Engineer: The target is a HicB family antitoxin from a toxin-antitoxin system of Eggerthella sinensis, and the binder is a nanobody.

Target sequence: MNVGNALRYRGYTALVSYDAEGGYLFGNVAGMRDAIYFEGDNASEIVQSFHAAVDDYLAFCEEKGKNPEKPFKGTFNVRVGAELHERAALKAAERNESLNQFVIEALAAAV

Starting nanobody: DVQLQASGGGSVQAGGSLRLSCVASQNFTFRFFAGWYRQVPGSQRERVALIQGGVTFYAGSVEGRFTISRDNAKNSIYLQMNNLKPEDSAVYYCRAANRDDYWGQGTQVTVSS

What is the site like?

Analyst: It combines a target strand carrying Tyr37 and Glu39 with a helix presenting Glu45, Ala52, Asp56 and Phe60. Every structure and outcome here is predicted rather than measured. Numbering runs sequentially along each chain, not by an antibody scheme.

Engineer: The first step swaps two binder residues, Arg31Ser + Asn98Asp. In CDR1, Arg31 forms a salt bridge with target Asp56 and rests on Phe60; in CDR3, Asn98 only grazes the target. What happens?

Analyst: The modelled interaction is about unchanged, so the starting design remains the current lead. Ser31 meets target Ile36 and hydrogen-bonds to the Ala53 backbone. Binder Phe30 gains contacts too, perhaps offsetting the lost bridge.

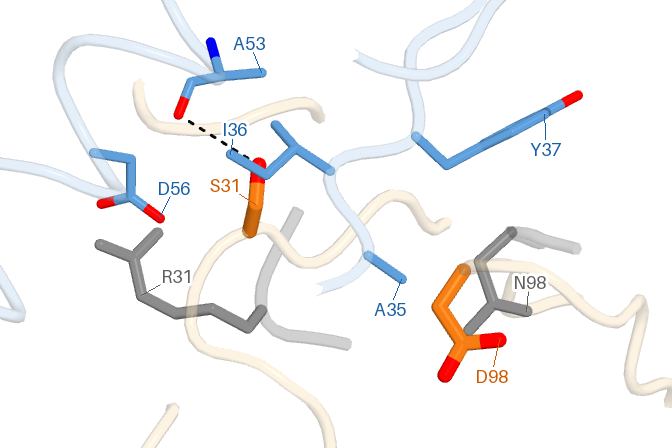
Arg31Ser + Asn98Asp near target Ile36, Ala53 and Asp56, with the old binder laid onto the new pose, old side chains gray, new ones orange and target residues blue. Only one of the repeated predictions is pictured each time, with dashes for its possible hydrogen bonds; the text goes by what most predictions agree on, which may be fewer bonds.

Engineer: What about Gly53Phe in CDR2? The glycine just brushes target Asp56.

Analyst: The modelled interaction gets weaker. No reliable pose emerges, but a bulky ring may not fit so near the helix.

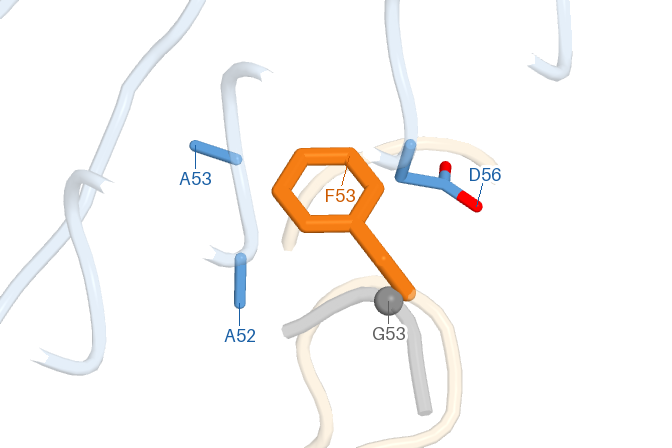
Gly53Phe beside target Ala52, Ala53 and Asp56.

Engineer: Next is Phe28Tyr + Gln52Asn. Phe28 lies against target Phe60, while Gln52 hydrogen-bonds to the target's Tyr37 backbone and touches Phe38, Ser49 and Ala53.

Analyst: This pair makes the modelled interaction stronger and becomes the current lead. Asn52 bonds to the backbone of both target Tyr37 and Glu39, while Tyr28 has no consistent contact in this model. The shorter amide may suit the strand, though neither swap is isolated.

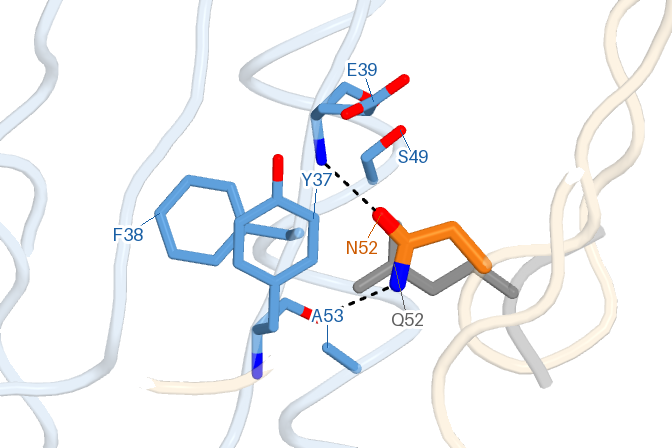
Gln52Asn with target Tyr37, Phe38, Glu39 and Ser49.

Engineer: And Phe33Trp + Phe57Asn? Phe33 sits on target Tyr37 and Glu39, and Phe57 on target Glu45 and Gln48.

Analyst: The modelled interaction comes out weaker, with no dependable pose. Crowding at the strand or losing a ring at the helix could each be responsible.

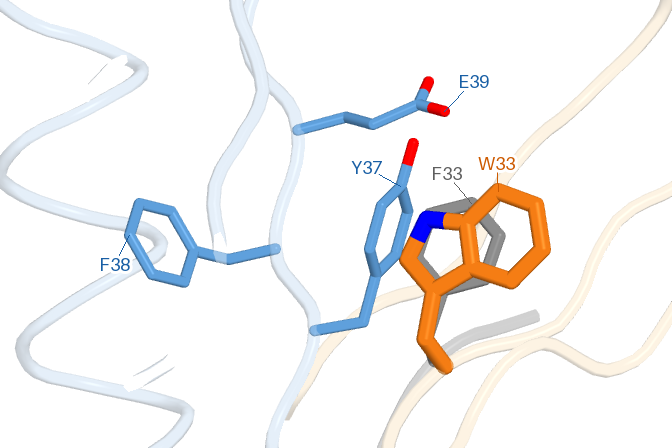
Phe33Trp with target Tyr37, Phe38 and Glu39.

Engineer: Ala97Val + Arg99Gly changes CDR3. Ala97 contacts target Tyr37, and Arg99 now only skims target Arg33, Asp34 and Ala35.

Analyst: The modelled interaction gets stronger, and both swaps carry forward. Val97 still meets target Tyr37, and Gly99 grazes target Ala35. Valine may cover the ring better, or shedding a long, little-used side chain may help.

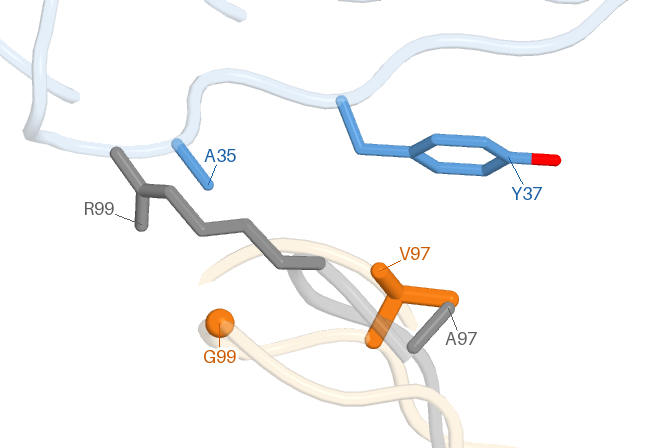
Ala97Val + Arg99Gly near target Ala35 and Tyr37, with the old binder laid onto the new pose.

Engineer: How does Arg95Gln + Val97Tyr fare? Arg95 makes a salt bridge to target Glu39 and a hydrogen bond to target Tyr37, which Val97 also touches.

Analyst: It leaves the modelled interaction far weaker. There is no trustworthy pose to inspect, but glutamine cannot replace the charge facing target Glu39, and tyrosine may be too large.

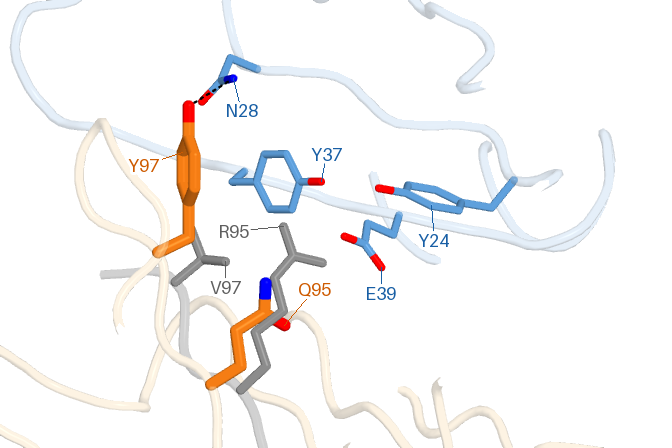
Arg95Gln + Val97Tyr with target Tyr24, Asn28, Tyr37 and Glu39.

Engineer: Then comes Gly54Asp + Thr56Ser in CDR2. Gly54 lightly touches target Ala52, and Thr56 has no regular partner.

Analyst: The modelled interaction grows stronger, so both join the current lead. The contacts are essentially the same and do not explain the gain.

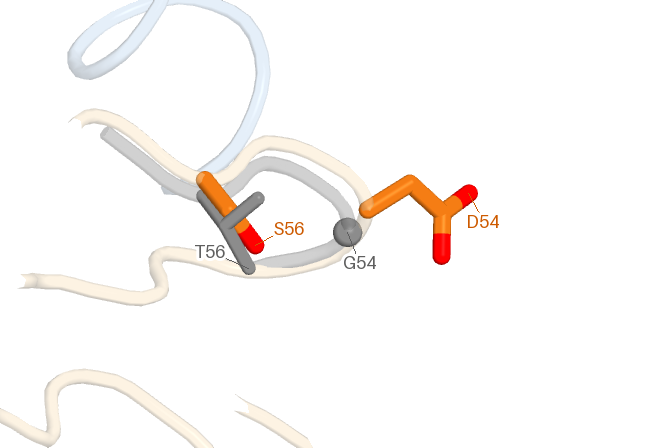
Gly54Asp + Thr56Ser, with no target residue close enough to draw.

Engineer: What does Tyr28Arg do? In the current lead, Tyr28 rests on target Phe60 and Lys64 and hydrogen-bonds to that lysine.

Analyst: It makes the modelled interaction weaker. Arg28 keeps target Phe60 but loses Lys64, and binder Arg31 loses a salt bridge it has by now formed with target Glu63. A positive charge probably suits the neighboring lysine less than tyrosine does.

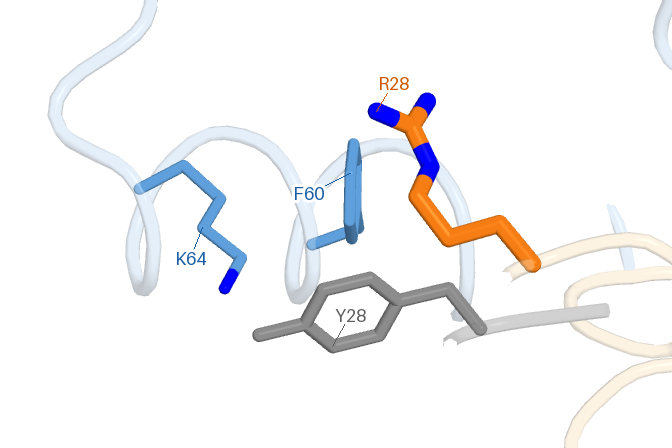
Tyr28Arg beside target Phe60 and Lys64.

Engineer: Consider Asn52Asp + Arg95Tyr. Asn52 bonds to the target's Tyr37 backbone and touches Phe38 and Ser49; Arg95 pairs with target Glu39.

Analyst: The modelled interaction gets much weaker, and the binder cannot be placed with confidence. Both swaps shift its charge in the negative direction, plausibly a poor match for this acidic site.

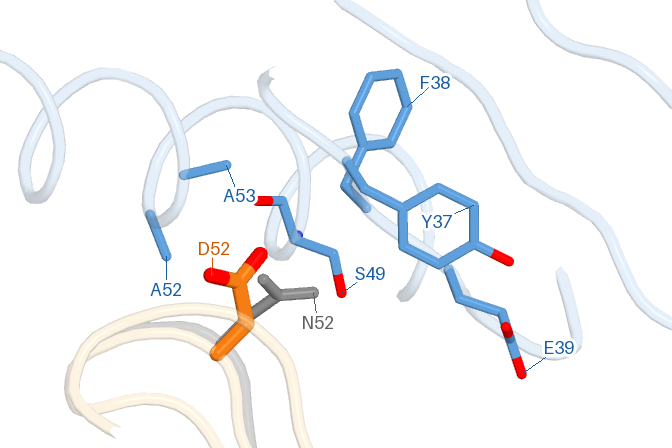
Asn52Asp near target Tyr37, Phe38, Glu39 and Ser49, with the variant laid onto the earlier design's pose.

Engineer: And Tyr28Asp + Gly53His? Tyr28 holds target Phe60 and Lys64, while Gly53 brushes target Ala52 and Asp56.

Analyst: A far weaker modelled interaction results. His53 lies against the helix and hydrogen-bonds to target Asp56, but Asp28 has no stable contact and binder Asn52 loses its backbone bond. The missing ring, a displaced CDR2 or both may be to blame.

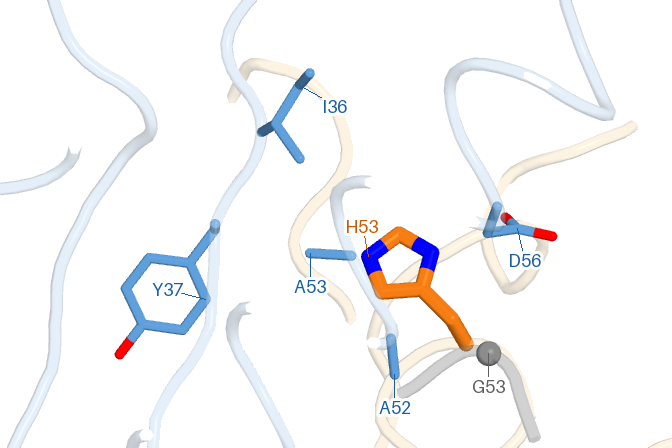
Gly53His with target Tyr37, Ala52, Ala53 and Asp56.

Engineer: The next step is Thr29Ile + Phe57Asn. Thr29 has no lasting target contact; Phe57 covers target Glu45 and Gln48.

Analyst: Here the modelled interaction gets weaker. Ile29 finds no partner, and Asn57 keeps target Glu45 but trades Gln48 for a hydrogen bond to Ser49. Binder Arg47 loses its bridge to target Glu39, and binder Asn52 its backbone bond despite gaining a bond to target Ser49. New polar contacts seem not to replace the ring.

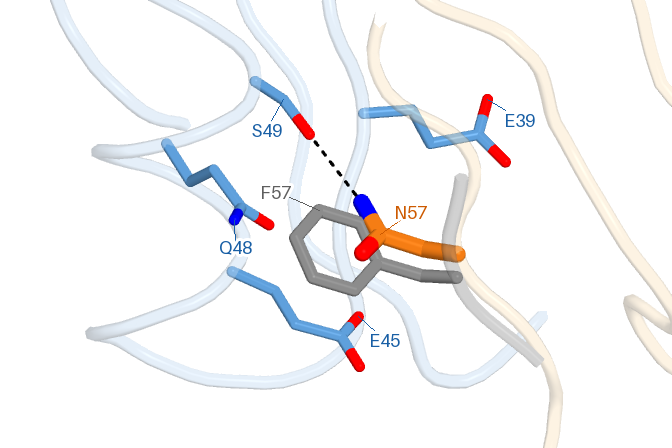
Phe57Asn with target Glu45, Gln48 and Ser49.

Engineer: What of Leu50Lys + Asn52Trp? Leu50 leans on target Glu39, and Asn52 holds the target's Tyr37 backbone, Phe38 and Ser49.

Analyst: The modelled interaction turns weaker. Lys50 adds a salt bridge to target Glu45, and Trp52 keeps the backbone bond while covering more helix. However, binder Arg47 loses its bridge to target Glu39 while gaining other contacts, and binder Tyr28 leaves target Phe60, suggesting a costly shift in position.

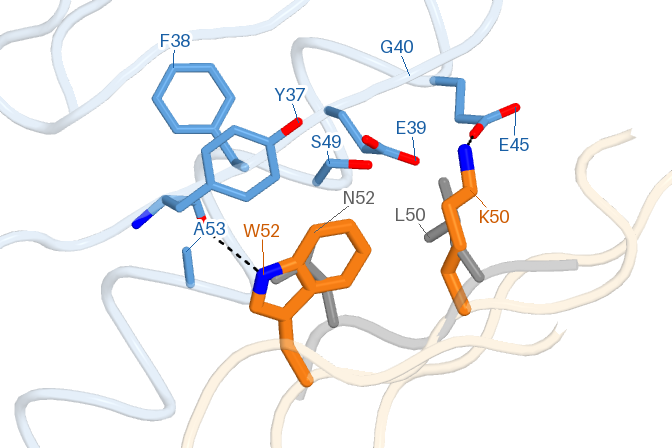
Leu50Lys + Asn52Trp among target Tyr37, Glu39, Glu45 and Ser49.

Engineer: Arg31Val comes alone. Arg31 currently bridges to target Asp56 and Glu63 and lies on Phe60.

Analyst: The modelled interaction holds roughly level, and the swap is not kept. Val31 still touches target Phe60, while binder Arg70 picks up target Asp56, which may compensate.

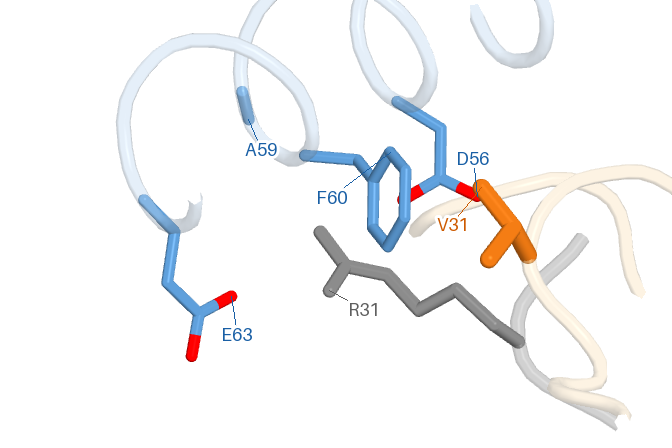
Arg31Val with target Asp56, Phe60 and Glu63.

Engineer: And Arg31Gly + Leu50Ile, starting from those same Arg31 contacts and Leu50 against target Glu39?

Analyst: The modelled interaction becomes far weaker. Gly31 merely grazes target Asp56, while Ile50 still meets target Glu39. Glycine gives up the packing and may loosen CDR1, though isoleucine's different branching could also matter.

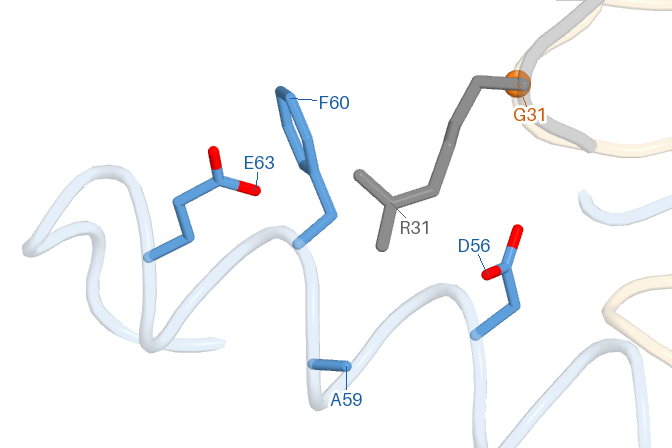
Arg31Gly with target Asp56, Phe60 and Glu63.

Engineer: Now take Phe33Trp + Val55Leu. Phe33 rests on target Tyr37 and Glu39, and Val55 on target Ala52.

Analyst: Together they make the modelled interaction much weaker. Both keep their partners and Leu55 adds target Gln48, but binder Asn52's backbone bond moves from target Tyr37 to Ser49. The extra bulk may push CDR2 off the strand.

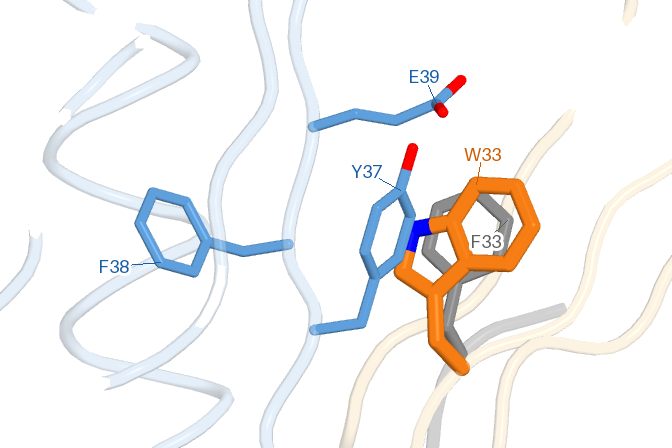
Phe33Trp beside target Tyr37, Phe38 and Glu39.

Engineer: What about Phe30Leu? This CDR1 residue has no consistent target contact in the current lead.

Analyst: The modelled interaction gets stronger, and the swap is kept. Leu30 has no steady partner either, while binder Arg31 loses target Glu63 and binder Asn52 loses target Phe38. The contacts offer no explanation; an effect on loop shape is possible.

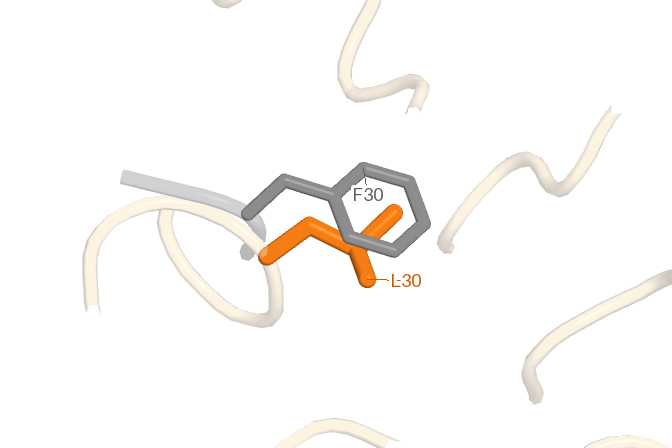
Phe30Leu, with no target residue near enough to draw.

Engineer: Next is Arg31Leu + Phe57Val. Arg31 engages target Asp56 and Phe60, and Phe57 target Glu45 and Gln48.

Analyst: That gives a far weaker modelled interaction. Leu31 only skims target Asp56, Val57 retains just target Glu45, and binder Tyr28 loses target Lys64. Binder Arg70 again bridges to target Asp56, but reduced packing along the helix probably outweighs that.

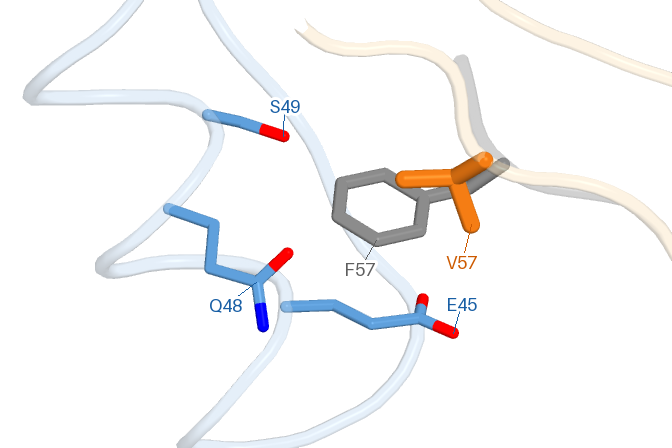
Phe57Val with target Glu45, Gln48 and Ser49.

Engineer: And Phe33Tyr + Gly53Asn? Phe33 contacts target Tyr37 and Glu39; Gly53 just reaches target Ala52 and Asp56.

Analyst: The modelled interaction gets much weaker, even though Tyr33 adds a hydrogen bond to target Glu39 and Asn53 settles against target Asp56. The contacts do not account for it, though it fits the other losses seen when Gly53 is replaced.

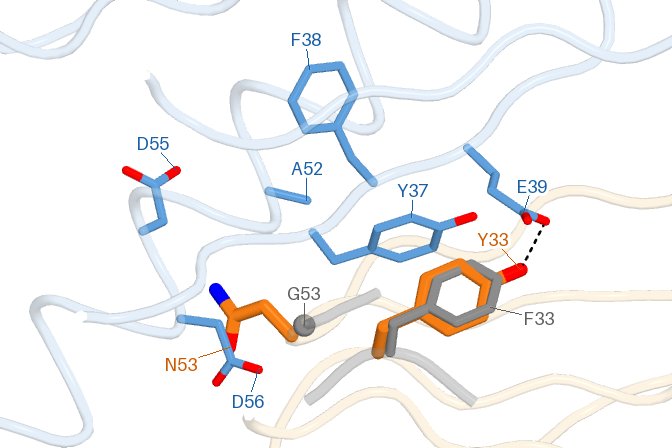
Phe33Tyr + Gly53Asn with target Tyr37, Glu39, Ala52 and Asp56.

Engineer: Which design is best overall?

Analyst: The one carrying Phe28Tyr + Phe30Leu + Gln52Asn + Gly54Asp + Thr56Ser + Ala97Val + Arg99Gly. Its modelled interaction is far stronger than the starting design's, and its interface is predicted with moderate confidence.

Final nanobody: DVQLQASGGGSVQAGGSLRLSCVASQNYTLRFFAGWYRQVPGSQRERVALINGDVSFYAGSVEGRFTISRDNAKNSIYLQMNNLKPEDSAVYYCRAVNGDDYWGQGTQVTVSS

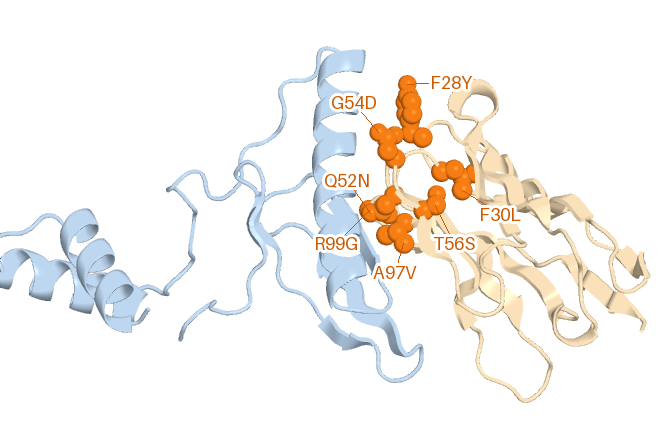
The whole final complex, with the target pale blue, the binder pale orange and side chains that differ from the start as orange spheres.

Engineer: So what does this target want from a binder?

Analyst: At the strand, the predictions favor positive charge amid close packing. Target Glu39 takes salt bridges from binder Arg47 and Arg95, a hydrogen bond from the binder's own Tyr37, and packing from binder Phe33 and Leu50. Target Tyr37 is covered by binder Phe33 and Val97, while the small, neutral amide of binder Asn52 bonds to its backbone.

Along the helix, they favor aromatic and nonpolar side chains: binder Phe57 on target Glu45 and Gln48, binder Val55 on target Ala52, and binder Tyr28 and Phe32 on target Phe60, with the tyrosine also bonding to Lys64. Binder Arg31 pairs with target Asp56, though valine does about as well. Positions with little contact deserve attention too, as Phe30Leu shows.

The predictions argue against replacing binder Gly53 or putting a charge at position 28. They also disfavor enlarging binder Phe33 or removing Phe57 or Arg95, although that evidence comes only from paired swaps. Extra hydrogen bonds and salt bridges often accompany a weaker modelled interaction here, so each new contact needs weighing against those it displaces.